Engineer: This site on a HIT domain-containing protein from the Patescibacteria group mixes greasy side chains with polar loops, so a nanobody must cover the former without stranding hydrogen-bonding groups on the latter.

The target is: MENCIFCKIVKNQVHSLRVYEDEETIAFMELSPSAPGHVMVISKKHGKSIFDYEGKDLGVLMDTVSKVAKKQEKALNSDSITIGINHLEKKGVPHLHIHLIPRWENDKGGIIQSIVKNIPRQSREEIAEKIKKA

The starting nanobody is: EVQLLESGGGEVQPGGSLRLSCAASGFTVSSYHVSWYRQAPGKQREWVSVILPSGKTDYAESVKGRFTISRDNAKNTLYLQMSSLRAEDTAVYYCARERELFPVYIAESWGQGTLVTVKP

Backbone model:
Amino acid sequence: MENCIFCKIVKNQVHSLRVYEDEETIAFMELSPSAPGHVMVISKKHGKSIFDYEGKDLGVLMDTVSKVAKKQEKALNSDSITIGINHLEKKGVPHLHIHLIPRWENDKGGIIQSIVKNIPRQSREEIAEKIKKA
Amino acid sequence: EVQLLESGGGEVQPGGSLRLSCAASGFTVSSYHVSWYRQAPGKQREWVSVILPSGKTDYAESVKGRFTISRDNAKNTLYLQMSSLRAEDTAVYYCARERELFPVYIAESWGQGTLVTVKP
Repeated sequence: MENCIFCKIVKNQVHSLRVYEDEETIAFMELSPSAPGHVMVISKKHGKSIFDYEGKDLGVLMDTVSKVAKKQEKALNSDSITIGINHLEKKGVPHLHIHLIPRWENDKGGIIQSIVKNIPRQSREEIAEKIKKA
Repeated sequence: EVQLLESGGGEVQPGGSLRLSCAASGFTVSSYHVSWYRQAPGKQREWVSVILPSGKTDYAESVKGRFTISRDNAKNTLYLQMSSLRAEDTAVYYCARERELFPVYIAESWGQGTLVTVKP
């Protein structure tokens, strides 16, 4: 896609620090990292979100995530990795990208469930039923 | 006010060498990411090499081992030393100053280009 900056990375029209590449995927260093070794993994096929890919393409993407995470652990000796997607984000690049963020015990960061504090007033049973019926 | 002037292009035989220069004014070369790009006839412009303020360099796979980017801070000039030239290196070569446009750096100021022709 001509106006997508990550598609320009795929086409080598914009510089990136690539740490992994195969026929279908690419991994490159985050420009403003949250931690040492913060990487993004993308498909070479353009899509805005996980809704835009077939299951096999998502599988290939997750295979690359696994390979890159192993390389990060070996290279950096991190304690763990936070892997996440800001699904349907409004301010990010509209090309699906998976963040791989190496973690250390004392890195002052939290876990995924602590980034949102919106304690529900509705019962879990009511909400579960709504999700099932959607 | 920002100006970039490429020079040093010309015709060369396969396997030959050529050194491109990019004289910069209106900014300090050593304070920015500065890059070479090239555009072959009928093709999209592609990134070739970058040098960072730290002095670190990076290269496209197609030119790695054959091209060397450097700068002379006293002359405020960027260079591209090209060796082992091939027919596919025929292109107009541009130097560019990069600007951070999160989540990447992108070329914001360009020269007019200098033509490199590798004759068969």

Where do they meet?

Analyst: All structures and binding outcomes here are computed, not measured. The binder's CDR3 places P103 and V104 on a hydrophobic patch around target I5, E100 and Y105 against target L31, and F102 against target S32. Framework W47 hydrogen-bonds to target N12, while V50 and D58 of CDR2 meet target H15.

Engineer: How does the binder mutant E100Q+F102Q compare with the start in affinity?

Analyst: It is predicted to outperform it and becomes the template, the best design so far, on which mutations build. Binder Q100 sheds a negative charge and still rests on target L31. Q102 replaces ring packing with hydrogen bonds to target E30 and S32, and also touches L31. This pair alone cannot show which mutation matters.

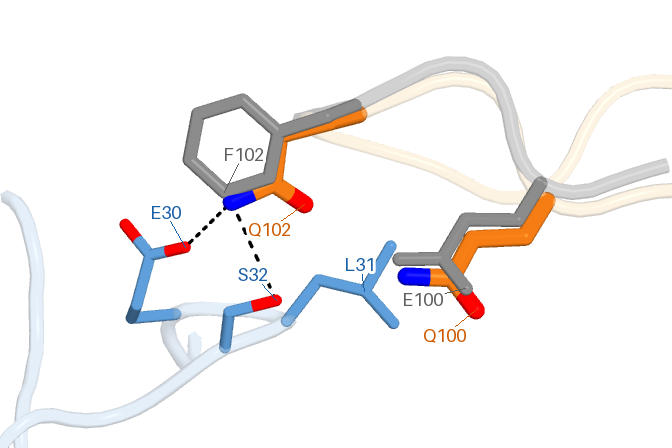
E100Q+F102Q is shown with old side chains gray, new ones orange, and target E30, L31 and S32 blue. In every panel, a dashed line is a polar contact in that particular model; some don't hold up in repeat predictions, and the text doesn't count them.

Engineer: Does Q100P+P103A strengthen the hold on the target?

Analyst: No, predicted binding stays roughly where it is, and the template stands. Binder P100 only grazes target L31, and A103 keeps target F6 but loses I5 and V93. Binder Q102 picks up V93 while giving up its L31 contact and S32 bond, which may partly compensate.

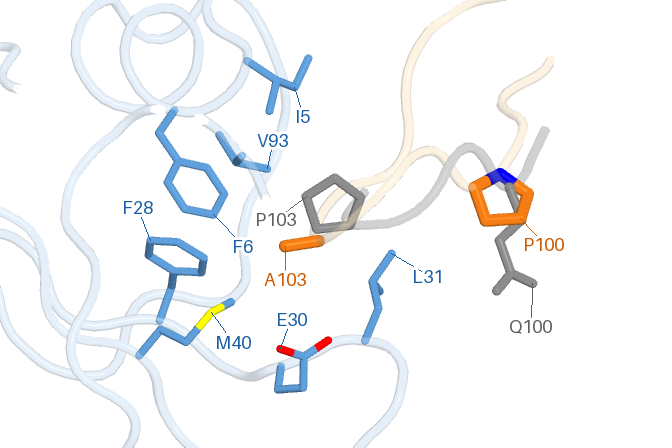
Q100P+P103A is shown with target I5, F6, L31 and V93.

Engineer: Tell me what D58E does to affinity.

Analyst: It lowers predicted affinity sharply. Binder D58 hydrogen-bonds to target H15 and lies against H15 and L17; with glutamate, no reliable complex emerges. The charge is unchanged, so the extra methylene probably spoils the fit.

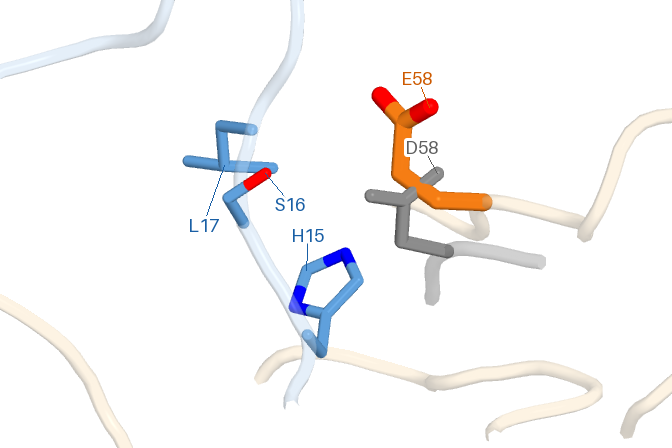
D58E appears beside target H15, S16 and L17.

Engineer: Suppose Q102F goes in. What happens to binding?

Analyst: Predicted binding stays about level, so Q102 remains. The restored ring leans on target S32 and forfeits both hydrogen bonds. This mutant differs from the start only by E100Q, which suggests that mutation supplies most of the earlier gain.

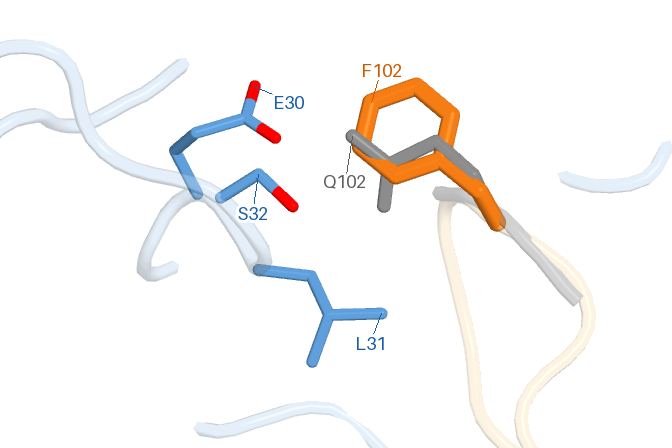
Q102F appears beside target E30, L31 and S32.

Engineer: How does V104D+Y105V compare with the template?

Analyst: It falls far short in the prediction, with no dependable binding orientation. In the template, binder V104 covers target I5 and I9, and Y105 covers target L31. Burying a carboxylate among isoleucines is probably costly, and valine has less reach than tyrosine, but the effects are not separated.

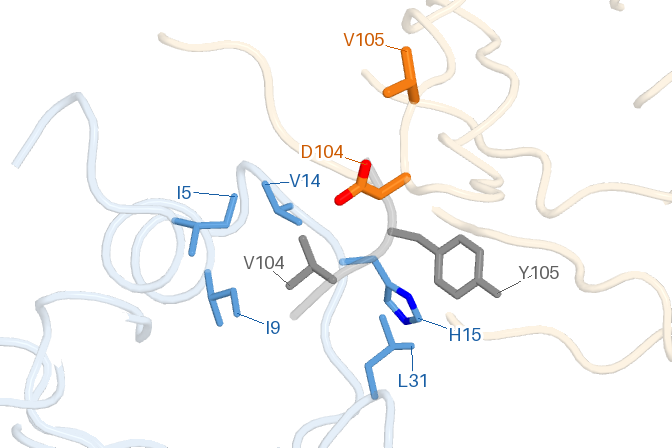
V104D+Y105V is laid onto the template's pose near target I5, I9 and L31.

Engineer: Does L52F strengthen the hold?

Analyst: Yes, it strengthens modelled binding and joins the template. In CDR2, L52 has no consistent partner, whereas F52 reaches target H15 and L17. The broad ring plausibly covers surface that leucine misses, outweighing a lost hydrogen bond between framework Q44 and target Q13.

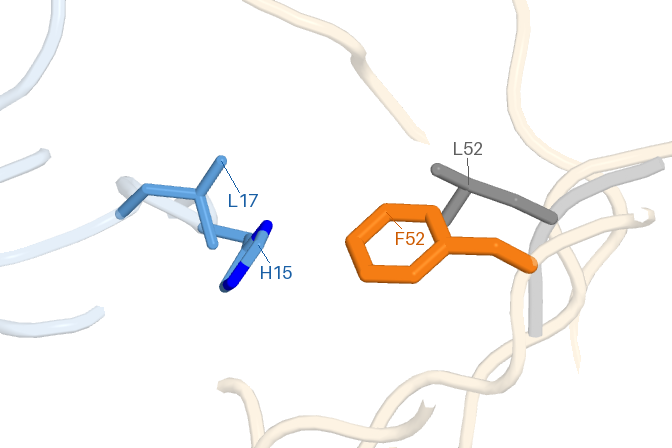
L52F is shown with target H15 and L17.

Engineer: Tell me what P103A+Y105P does to affinity.

Analyst: It greatly lowers expected affinity, and the binder cannot be placed with confidence. The template's P103 sits against target I5, F6 and V93, and its Y105 against target L31. Since P103A is tolerated in an earlier pair, suspicion falls on Y105P, which removes a ring and constrains the backbone.

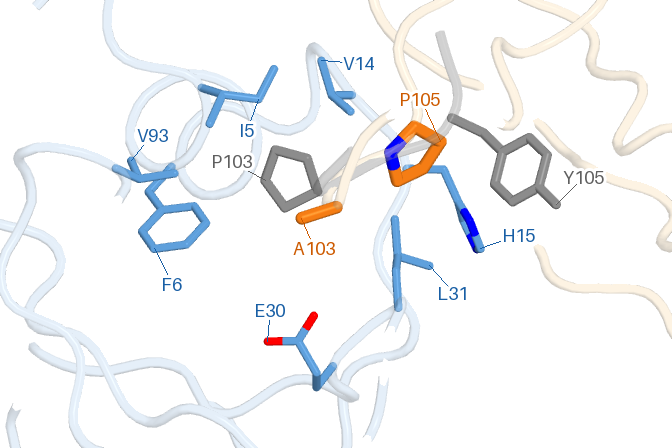
P103A+Y105P is shown with target I5, F6, L31 and V93.

Engineer: Suppose Q102F goes in again, now alongside F52. What happens?

Analyst: Predicted binding increases, and F102 is carried forward. In this template, binder Q102 touches target L31 and hydrogen-bonds to S32 but no longer to E30. Phenylalanine again rests on S32. Glutamine may have less to lose here, which would explain why the same mutation fares differently.

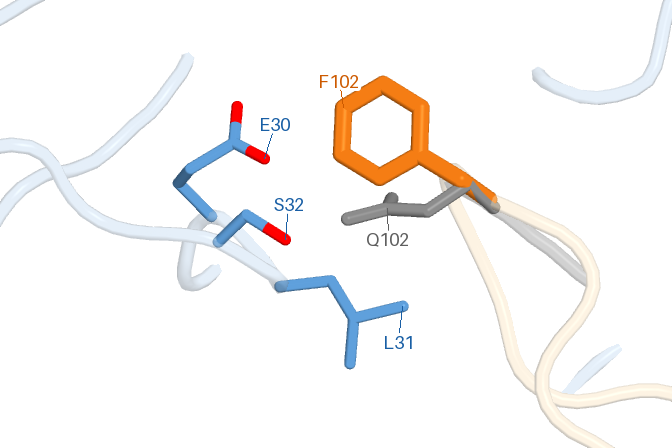
Q102F is drawn with target E30, L31 and S32.

Engineer: How does Q100K+F102Y compare with the template?

Analyst: It outperforms it in the prediction and takes its place. Binder K100 keeps the contact with target L31. Y102 lies across target E30, L31 and S32 and hydrogen-bonds to E30, uniting ring packing with a polar bond. Lysine may also suit the nearby acid, so neither mutation earns sole credit.

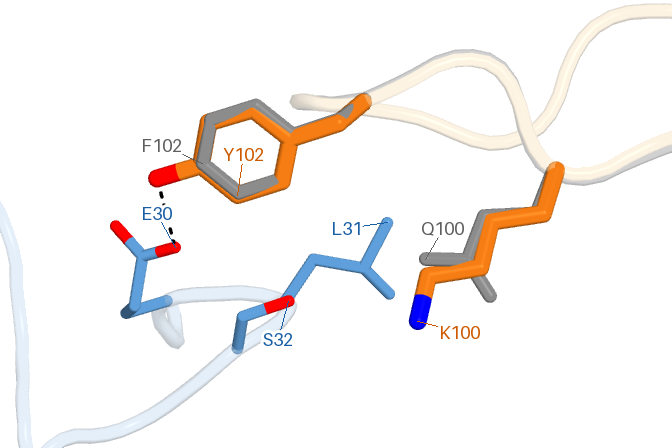
Q100K+F102Y appears beside target E30, L31 and S32.

Engineer: Does V50I+Y105P strengthen the hold?

Analyst: No, modelled binding gets much weaker. Binder I50 still meets target H15, and P105 still meets target L31, so the contacts do not explain the loss. Y105P is common to two poor mutants, which implicates proline without clearing V50I.

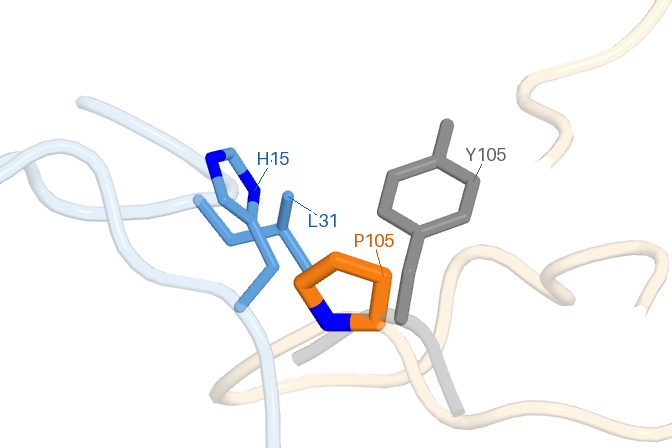
Y105P is shown with target H15 and L31.

Engineer: Tell me what D58Q does to affinity.

Analyst: It lowers computed affinity steeply. Binder Q58 leaves target H15, bonding instead to the backbone of S16 and touching L17. New contacts from binder E98 to target H15 and binder K100 to target S32 do not rescue it. A short carboxylate aimed at the histidine seems worth more than these substitutes.

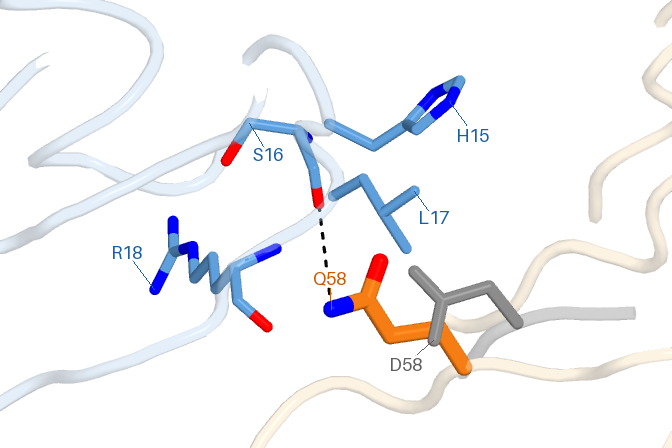
D58Q is drawn with target H15, S16, L17 and R18.

Engineer: Suppose D58G+Y102W goes in. What happens to binding?

Analyst: Predicted binding decreases greatly. Binder G58 has no side chain to hold target H15. W102 keeps the hydrogen bond to target E30 but shifts its packing to V93, while binder K100 gains a bond to target S32. Losing aspartate is the likelier cause, given the other mutants at 58, though tryptophan may contribute.

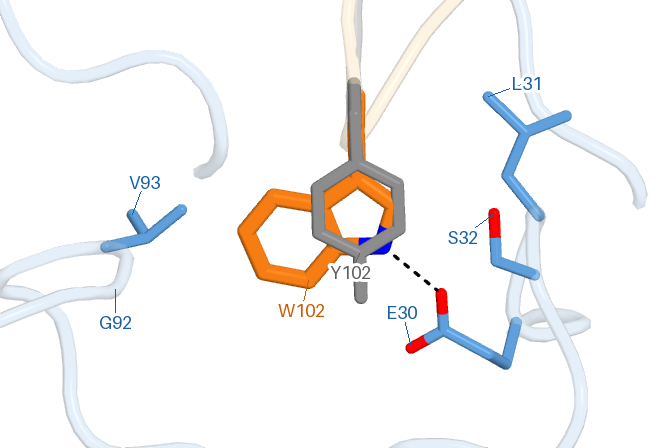
Y102W appears beside target E30, L31, S32 and V93.

Engineer: How does K100E+Y102I compare with the template?

Analyst: It is predicted to fall far short. Binder E100 hardly reaches target L31, and I102 retains target L31 and S32 but loses E30. Farther away, binder D58 releases target H15, which binder E98 takes up, and P103 loses target V93. Repulsion between E100 and target E30 could contribute, as could the missing tyrosine hydroxyl.

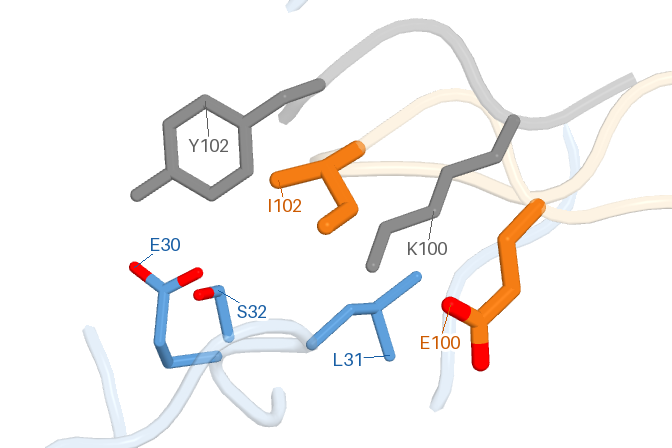
K100E+Y102I is shown with target E30, L31 and S32.

Engineer: Does Y105G strengthen the hold?

Analyst: No, expected binding gets far weaker, with no trustworthy arrangement of the complex. This single mutation shows that binder Y105 matters in its own right. Glycine removes the ring that covers target L31 and probably loosens CDR3 too.

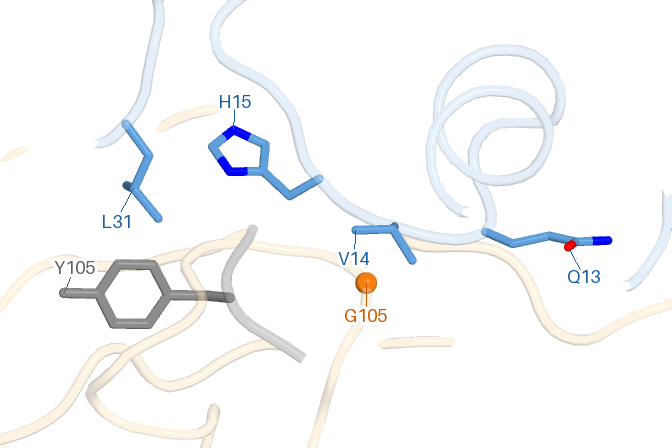
Y105G is laid onto the template's pose near target Q13, V14, H15 and L31.

Engineer: Tell me what Y102K+V104Y does to affinity.

Analyst: It lowers predicted affinity severely. Binder K102 touches only target S32, making no salt bridge to E30 despite its charge. Y104 retains target I5 but loses I9 and V14, and binder P103 slips off I5. Tyrosine may be too bulky for valine's place, though either mutation could be responsible.

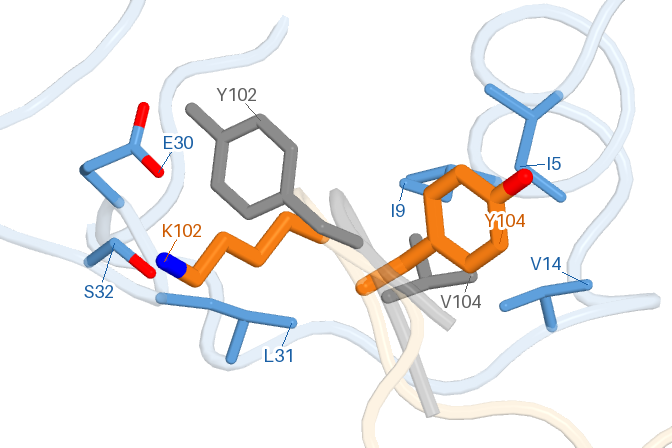
Y102K+V104Y is drawn with target I5, I9, V14, E30 and S32.

Engineer: Suppose P103K goes in. What happens to binding?

Analyst: Modelled binding decreases sharply. Binder K103 forms a salt bridge with target E30 and keeps F6 and V93, but loses I5. Binder Y102 loses its grip on target E30 and L31, although K100 gains a bond to target S32. Lysine appears to take the tyrosine's partner while bringing charge to a greasy patch.

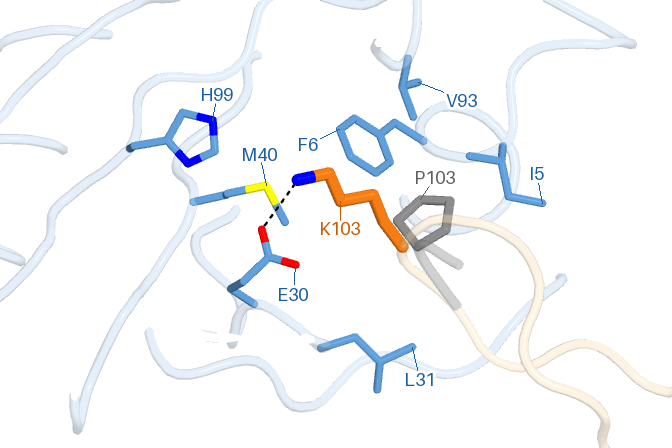
P103K is shown with target I5, F6, E30, L31 and V93.

Engineer: Which design is best overall?

Analyst: The one carrying L52F+E100K+F102Y relative to the start. It is predicted to bind far better, with a confidently modelled interface.

Its sequence is: EVQLLESGGGEVQPGGSLRLSCAASGFTVSSYHVSWYRQAPGKQREWVSVIFPSGKTDYAESVKGRFTISRDNAKNTLYLQMSSLRAEDTAVYYCARERKLYPVYIAESWGQGTLVTVKP

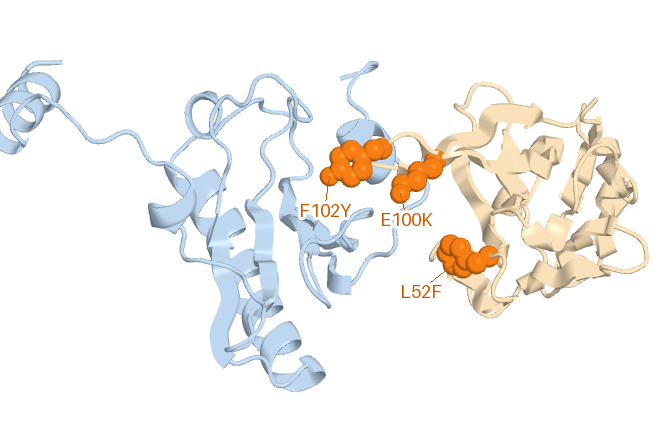
The final complex shows the target pale blue, the binder pale orange, and the side chains from L52F+E100K+F102Y as orange spheres.

Engineer: What does this target want from a binder?

Analyst: The predictions favor surrounding target H15 with binder W47, V50, an aromatic F52 and a short, hydrogen-bonding D58, while W47 and Q44 bond to target N12 and Q13. In CDR3, they favor compact, nonpolar P103 and V104 on the patch of target I5, F6, I9, V14 and V93, with the Y105 ring on target L31. They prefer glutamine or lysine to glutamate at binder position 100, and the best pairing is K100 with a Y102 that both packs and bonds to target E30.

They disfavor replacing binder D58, putting lysine at 103 or stripping the ring from 105. Charge or bulk at 104 also looks unfavorable, though that evidence comes only from paired mutations.